A minibinder against a Pseudokineococcus polyketide cyclase/dehydrase/lipid transport protein

The surface that the binder covers on this Pseudokineococcus polyketide cyclase/dehydrase/lipid transport protein consists of β-strands and adjoining loops, where valines, alanines and glycines lie among arginines and acidic residues. The binder has 84 residues and meets this surface mainly through its fifth, sixth and seventh strands. All structures and changes in binding described here are computed rather than measured.

Target sequence: MRVVVEVVARRPAPVVWRHLTDWPWQSASIPLTRVLSTGPASFVGRTAVLGVGFDDPMDVVRRQDPTAGAPADGAREGVAVLAKRGSVVRGSAAVRVVPLTPGSCLVVWGEDVDVLPRRLPRALARPLDRLLAVPAWWGLRGVVVDMVRRVEAERPEPLEA

Starting binder sequence: DYDVYVTSDLDEDSTVKVDLYVDGDYVYVRVYVDDDGKTYDFKFKVDVDDPMPFSYSYDSIDGINVLVIRFEGEFYVNVYKDED

Computed backbone of the complex, before any changes:
């Protein structure tokens, strides 16, 4: 299952990045889910309904922080590549924060995952992935939009030097 | 011309050597596990026309798991043992 969402944020890339990569901060935007730090480069998304749920552990296998400014000034995008090795969700995610102007950036959040990889044959996984891709896209987009709006709701900070 | 980053979550007494090369549409991963003296050969199809800048591949041989993440010109190879 592959899903990519793109959301424009009206804040500098380093500001947006600082919030997005404070992984537990994401909890308030993800329904029924708490994001908990499990190490300096690892965290878990714990989703539960009425005491029944699952964990989505993630390891950060690449991290590059963005620089301030615009692309014309050579501003670097932020990148985090995540490995998902859980029993419910296996795959990868990539979160990018791409500077557009000194005060704006594009958040690109992509996931390439298999759900229940040990319990679902590949022949059944392809039709299921197509059926789930539309609701997954809407769900992820809602989460990312909410994260961006939460960053934008904070009082603007001076750009980092 | 590829940057390769390898991690291993096998027990701390194990050493793992990983060789990776790309030939056409395929990435070949050879894993040598010192503890059992065995070599494990994995083959992953890479879609060069893939519109996404990243993808993942996974395979398992005799309890040795390999998760490969491609991000642009970089490969992140995770080798780990998992319980059934």

Each step makes one mutation in the baseline, the best binder design up to that point, and is judged against it.

The first step puts lysine in place of Asn78, a residue of the binder's seventh strand with no steady target contact. Predicted binding improves over the baseline. Lys78 lies against target Asp59 and forms a salt bridge with it, while binder Phe54 gains contact with target Asp112. The longer, positive side chain probably helps by reaching a carboxylate that asparagine leaves unpaired. The mutation is carried forward.

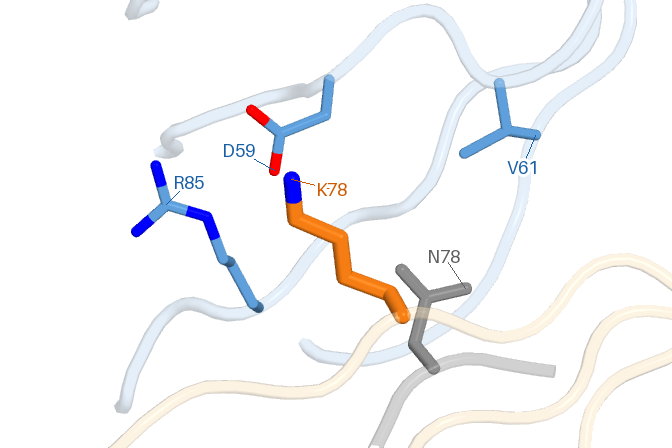
Lysine (orange) in place of binder Asn78 (gray), with target Asp59, Val61 and Arg85 in blue. In every panel, a dashed line is a polar contact in that particular model; some don't hold up in repeat predictions, and the text doesn't count them.

Glutamate in place of Asp47 lengthens a fourth-strand side chain that has no stable partner on the target. When this mutation is applied, binding should persist essentially unchanged. Glu47 also finds no partner, although binder Glu83 gains a salt bridge to target Arg85. The baseline stays as it is.

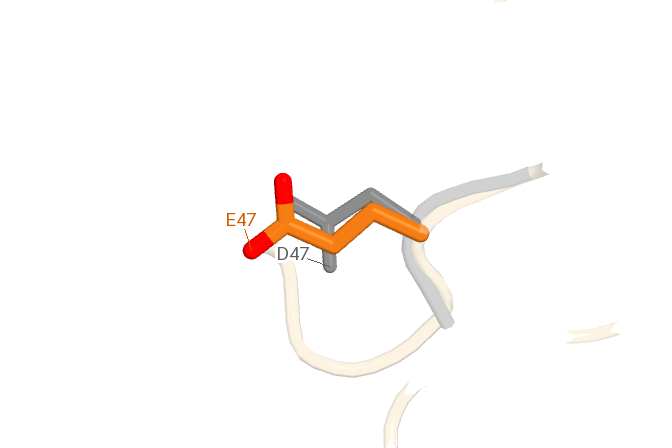
Glutamate in place of binder Asp47, with no target residue near enough to draw.

Proline in place of Lys78 changes the residue paired with target Asp59. On this prediction, binding would be far weaker. The variant cannot be placed on the target with confidence, so its contacts are unknown. Proline has neither a positive charge nor a backbone amide hydrogen, and may both forfeit the salt bridge and distort the strand. Lys78 is retained.

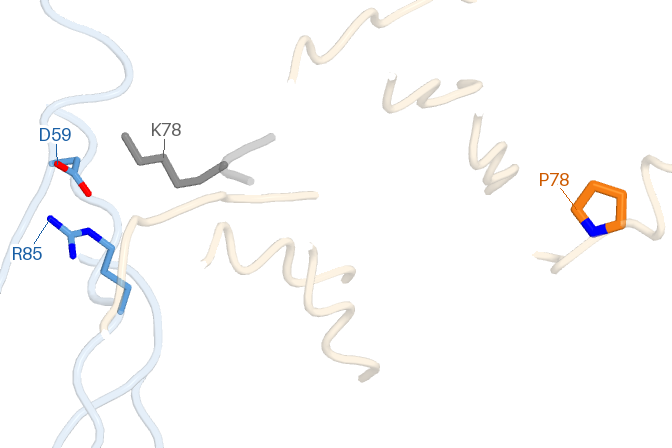
Proline in place of binder Lys78, laid onto the earlier design's pose, with target Asp59 and Arg85.

Also on the seventh strand, tryptophan goes in place of Glu74, which forms a salt bridge with target Arg62. The modelled effect on binding is a reduction. Trp74 rests against target Val61, Arg62 and Val81. Binder Tyr76 loses its packing with target Arg62, and binder Lys78 comes against target Arg85. The added nonpolar surface apparently does not repay the lost charge pair, and Glu74 stays.

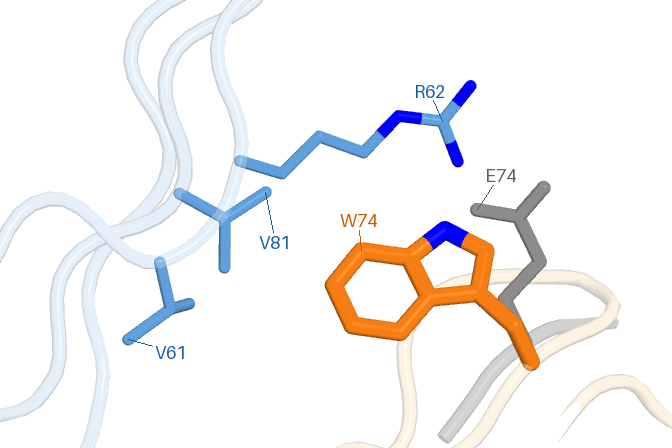
Tryptophan in place of binder Glu74, with target Val61, Arg62 and Val81.

The binder is next modified with glycine in place of Asp50, a loop residue salt-bridged to target Arg2, and its predicted affinity falls. Gly50 makes no lasting contact, and binder Glu72 comes close to the similarly charged target Glu77. Loss of the bridge is the likeliest cause, perhaps compounded by a more flexible loop. The mutation is dropped.

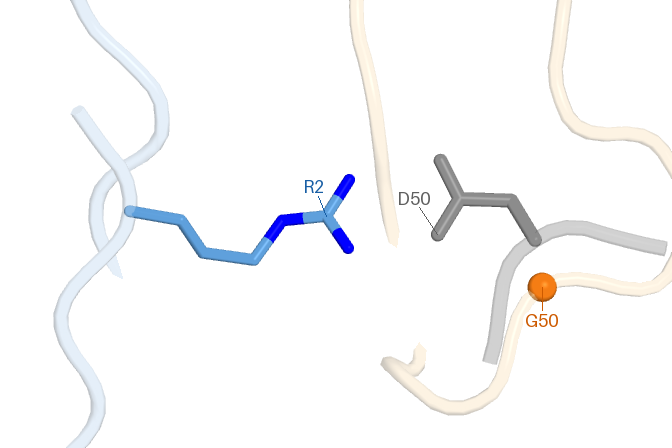
Glycine in place of binder Asp50, with target Arg2.

Proline in place of Asp50 alters the same partner of target Arg2. Computed binding deteriorates versus the baseline. Pro50 has no steady contact, binder Phe54 parts from target Asp112, and binder Glu72 pairs with target Arg62 while approaching target Glu77. Since flexible and rigid replacements both fare worse, the missing carboxylate is the probable common cause. Asp50 is kept.

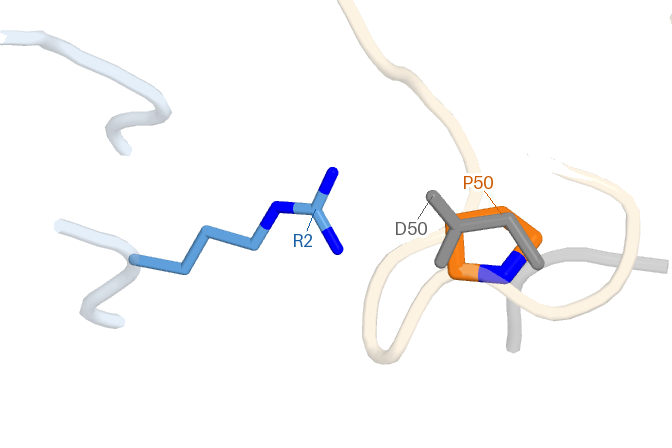
Proline in place of binder Asp50, with target Arg2.

On the fifth strand, serine goes in place of Tyr56, which lies against target Arg90, Gly91, Asp112 and Asp114 and hydrogen-bonds to Asp114 and the Arg90 backbone. With this mutation, binding is expected to weaken. Ser56 touches target Gly91 and hydrogen-bonds to Ser92 and the Asp112 backbone, and binder Leu67 also reaches Gly91. These local contacts seem a poor substitute for a ring that spans to Arg90 and Asp114. Tyr56 remains.

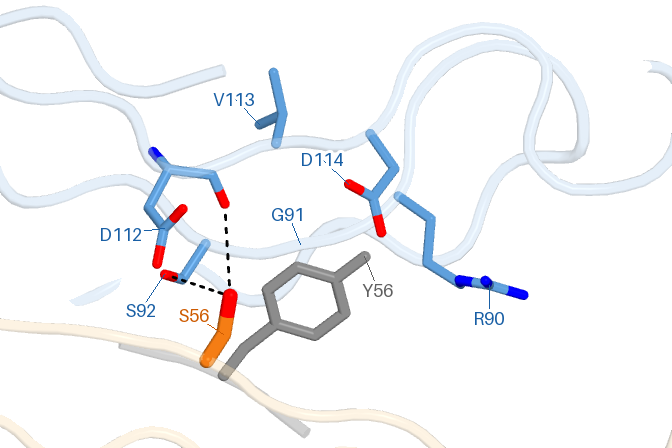
Serine in place of binder Tyr56, with target Arg90, Gly91, Ser92, Asp112 and Asp114.

Glutamate in place of Tyr80 replaces a seventh-strand ring that leans on target Arg85. On this prediction, binding would be much weaker, and no reliable arrangement of the complex emerges. Although glutamate could in principle pair with arginine, the result suggests that the aromatic surface matters more, whether to the interface or to the strand itself. The baseline is unchanged.

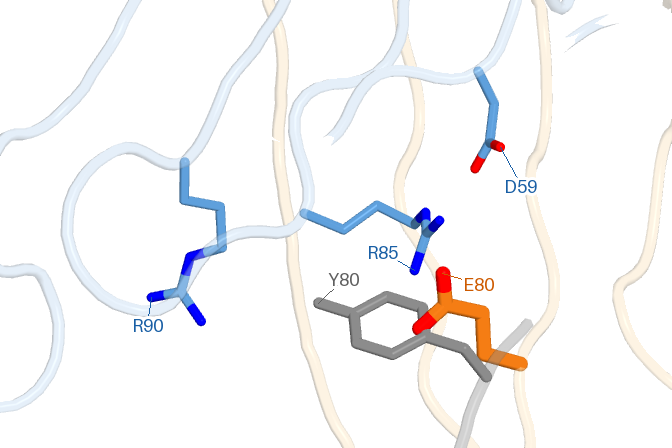
Glutamate in place of binder Tyr80, with target Asp59, Arg85 and Arg90.

Tyrosine in place of Phe54 adds a hydroxyl to a fifth-strand ring that covers target Ser92, Ala93, Ala94, Gly110, Glu111 and Asp112. The computed effect, judged against the baseline, is a reduction in binding. Tyr54 hydrogen-bonds to the target backbone at Val3, Gly110 and Glu111 but leaves Ser92 and Ala93. Satisfying the hydroxyl may draw the ring out of its seat. The mutation is not adopted.

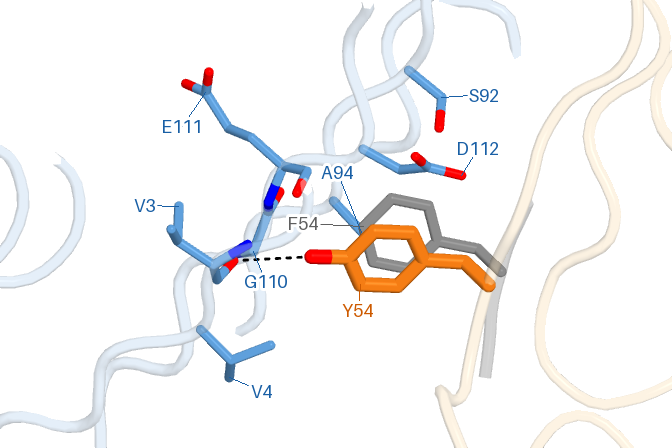
Tyrosine in place of binder Phe54, with target Val3, Ser92, Ala94, Gly110, Glu111 and Asp112.

The binder then receives aspartate in place of Tyr80, the ring beside target Arg85, and its predicted affinity falls sharply. The placement is too uncertain for contacts to be assigned. Both acids now give the same result, consistent with a need for aromatic packing that opposite charge cannot meet. Tyr80 stays.

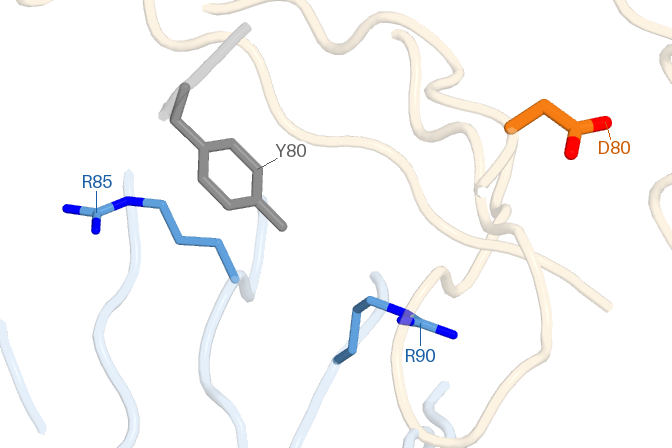
Aspartate in place of binder Tyr80, laid onto the earlier design's pose, with target Arg85 and Arg90.

On the sixth strand, methionine goes in place of Phe71, which contacts target Arg62, Val79, Val81 and Ala94. Modelled binding holds about steady. Met71 keeps Val81 and Ala94, and binder Tyr76 now also touches Val81. A flexible hydrophobic chain appears sufficient for this patch, but without a clear gain the baseline keeps Phe71.

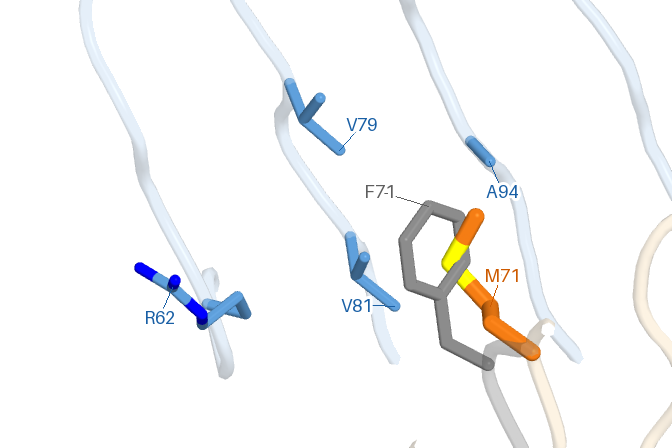
Methionine in place of binder Phe71, with target Arg62, Val79, Val81 and Ala94.

Tyrosine in place of Ser55 enlarges a fifth-strand residue that only grazes target Arg2, Ser92 and Asp112. When it is applied, binding is predicted to weaken. Tyr55 merely brushes Ser92 and Asp112, while binder Tyr76 gains contact with target Val81. The contacts do not explain the decline, and Ser55 is retained.

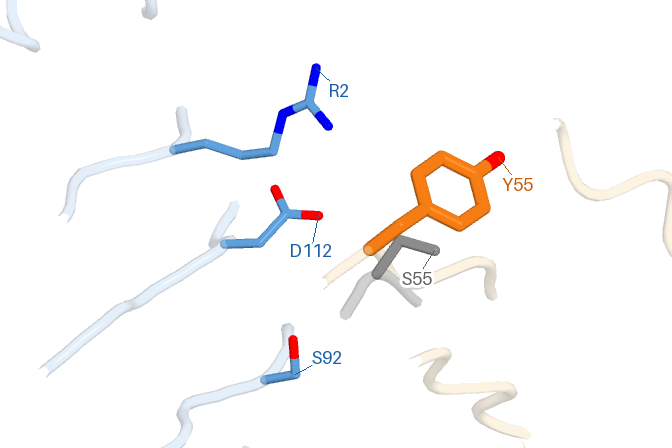
Tyrosine in place of binder Ser55, with target Arg2, Ser92 and Asp112.

Isoleucine in place of Phe54 exchanges the ring that lies over target Ser92 to Ala94 and Gly110 to Asp112. On this prediction, binding would be stronger. Ile54 keeps all those contacts except Asp112. Binder Pro53 now meets target Val4, and binder Glu72 forms a salt bridge with target Arg96, though it also nears target Glu77. A compact, β-branched side chain suits a strand and may let the surfaces settle closer than either aromatic ring allows. Ile54 joins Lys78 in the baseline.

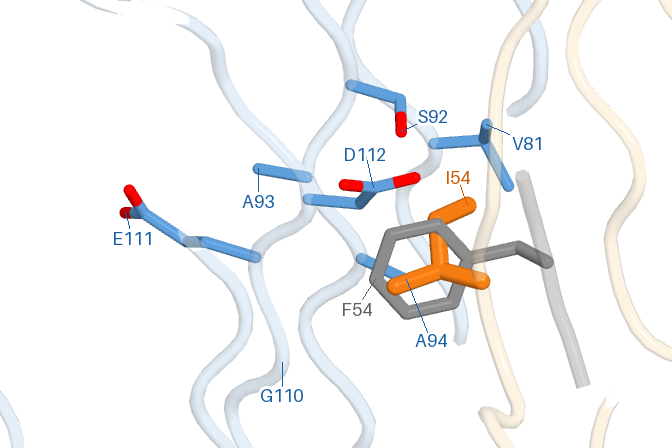
Isoleucine in place of binder Phe54, with target Val81, Ser92 to Ala94 and Gly110 to Asp112.

Aspartate in place of Tyr56 changes the residue spanning target Arg90, Gly91 and Asp112 to Asp114. The predicted effect on binding is a reduction. Asp56 touches target Gly91 and hydrogen-bonds to Ser92, but loses Arg90 and Asp114 and sets its negative charge beside Asp112. Binder Leu67 shifts from target Arg85 and Arg90 to Ala83. As with serine, lost reach is the likely cause, here possibly with added repulsion. Tyr56 is kept.

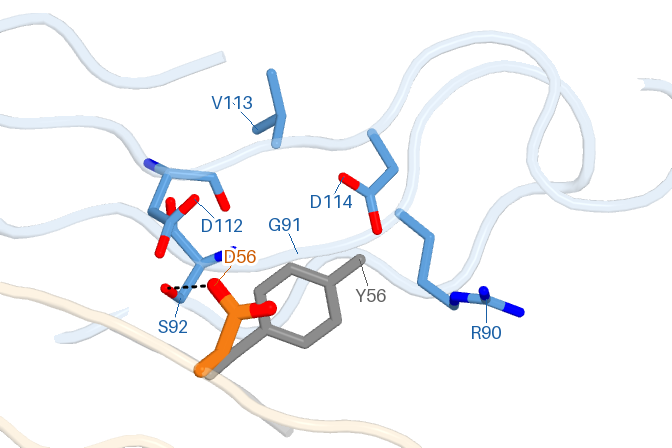
Aspartate in place of binder Tyr56, with target Arg90, Gly91, Ser92, Asp112 and Asp114.

The binder, now carrying Ile54, is again given glutamate in place of Asp47, which still has no steady target contact. Its computed affinity rises. Glu47 makes no stable contact either. Elsewhere, binder Met52 gains target Val3, binder Arg70 approaches the like charge of target Arg2, and binder Asp82 loses its salt bridge to target Arg118. These mixed changes do not explain the gain, and the earlier neutral result suggests an indirect effect that depends on context. Glu47 is carried forward.

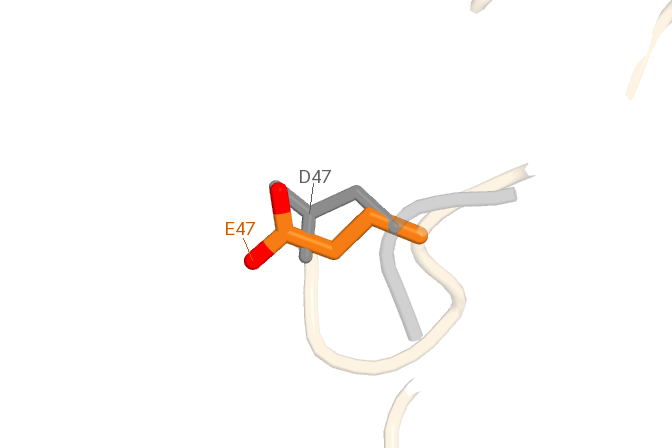
Glutamate in place of binder Asp47, with no target residue close enough to show.

On the sixth strand, glutamine goes in place of Leu67, which rests against target Arg90. Predicted binding deteriorates greatly versus the baseline. Gln67 gives up that packing and hydrogen-bonds to the backbone of target Lys84 and Gly91. Among other shifts, binder Tyr76 loses its hydrogen bond to target Arg62. The new bonds probably fail to offset the cost of taking an amide out of water. The mutation is discarded.

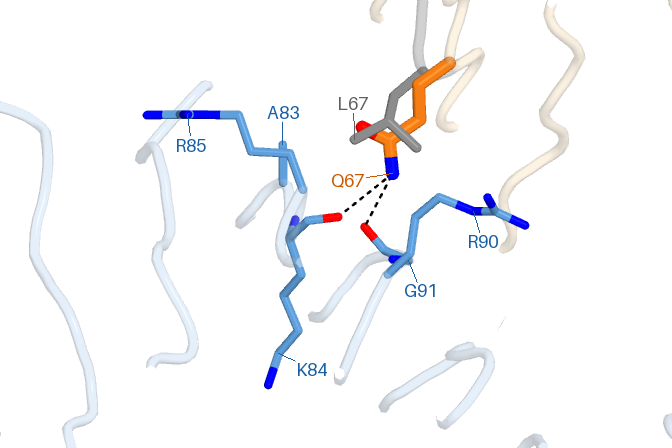
Glutamine in place of binder Leu67, with target Ala83, Lys84, Arg85, Arg90 and Gly91.

Methionine in place of Leu67 alters the same neighbour of target Arg90. With this mutation, binding is expected to persist about unchanged. Met67 keeps Arg90 and adds target Ala83 and Gly91, while binder Tyr56 and Tyr58 gain hydrogen bonds to target Arg90 and Arg118, respectively. Set beside glutamine, this suggests that nonpolar character matters more here than exact shape. Leu67 remains in the baseline.

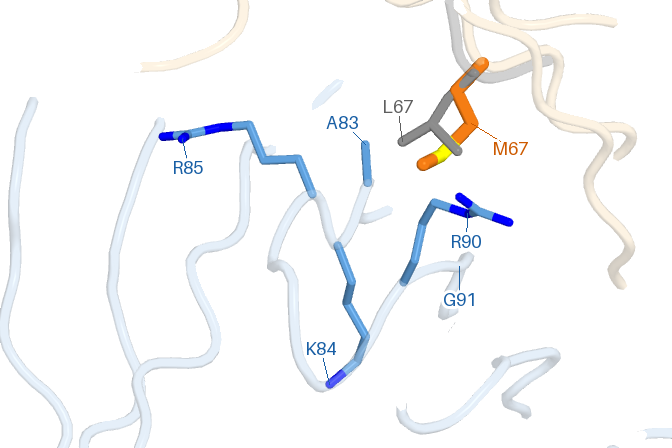
Methionine in place of binder Leu67, with target Ala83, Lys84, Arg85, Arg90 and Gly91.

Glutamine in place of Ile69 changes a sixth-strand residue seated on target Ala83 and Ser92. On this prediction, binding would be far weaker. No dependable pose is obtained, so the cause is uncertain, but a polar amide plausibly disrupts close hydrophobic packing over these small residues. Ile69 is retained.

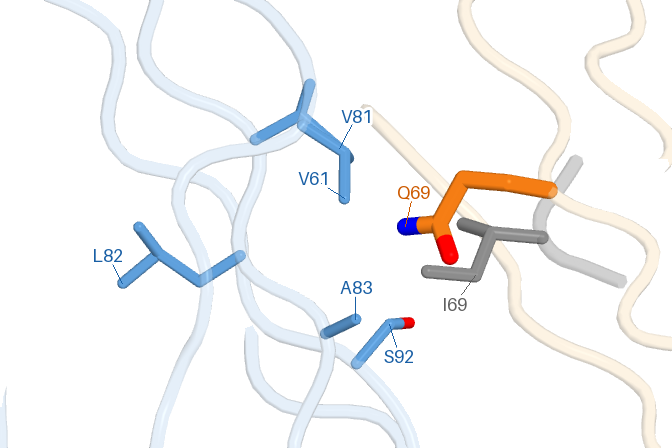
Glutamine in place of binder Ile69, with target Val61, Val81, Leu82, Ala83 and Ser92.

The best design overall carries glutamate in place of Asp47, isoleucine in place of Phe54 and lysine in place of Asn78. It is predicted to bind far better than the starting design, and its interface is modelled with confidence.

Final binder sequence: DYDVYVTSDLDEDSTVKVDLYVDGDYVYVRVYVDDDGKTYDFKFKVEVDDPMPISYSYDSIDGINVLVIRFEGEFYVKVYKDED

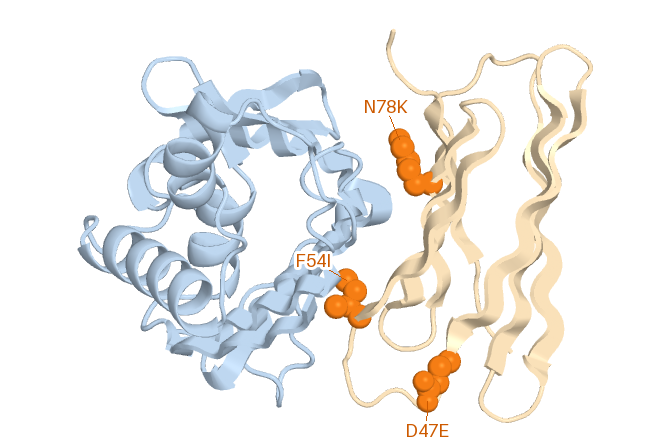
The final complex, with the target in pale blue, the binder in pale orange and the side chains that differ from the start as orange spheres.

Against this target, the predictions favor a nonpolar center on the binder's strands. Isoleucine at position 54 does better than phenylalanine, which does better than tyrosine. Leu67, Ile69 and Phe71 complete the center, with methionine tolerated at 67 and 71 and glutamine strongly disfavored at 67 and 69. Toward the target's loops, tyrosine is preferred at binder position 56, spanning target Arg90 and Asp114, and at position 80, against target Arg85.

Around this center, the predictions favor matched charges: binder Asp50 with target Arg2, binder Glu74 with target Arg62, and binder Lys78 with target Asp59. They argue against giving up those pairs, and against proline at binder position 78, tyrosine at 55, short polar residues at 56 and acids at 80. Glutamate at 47 is favored only in the later background and has no direct contact to recommend it as a general rule.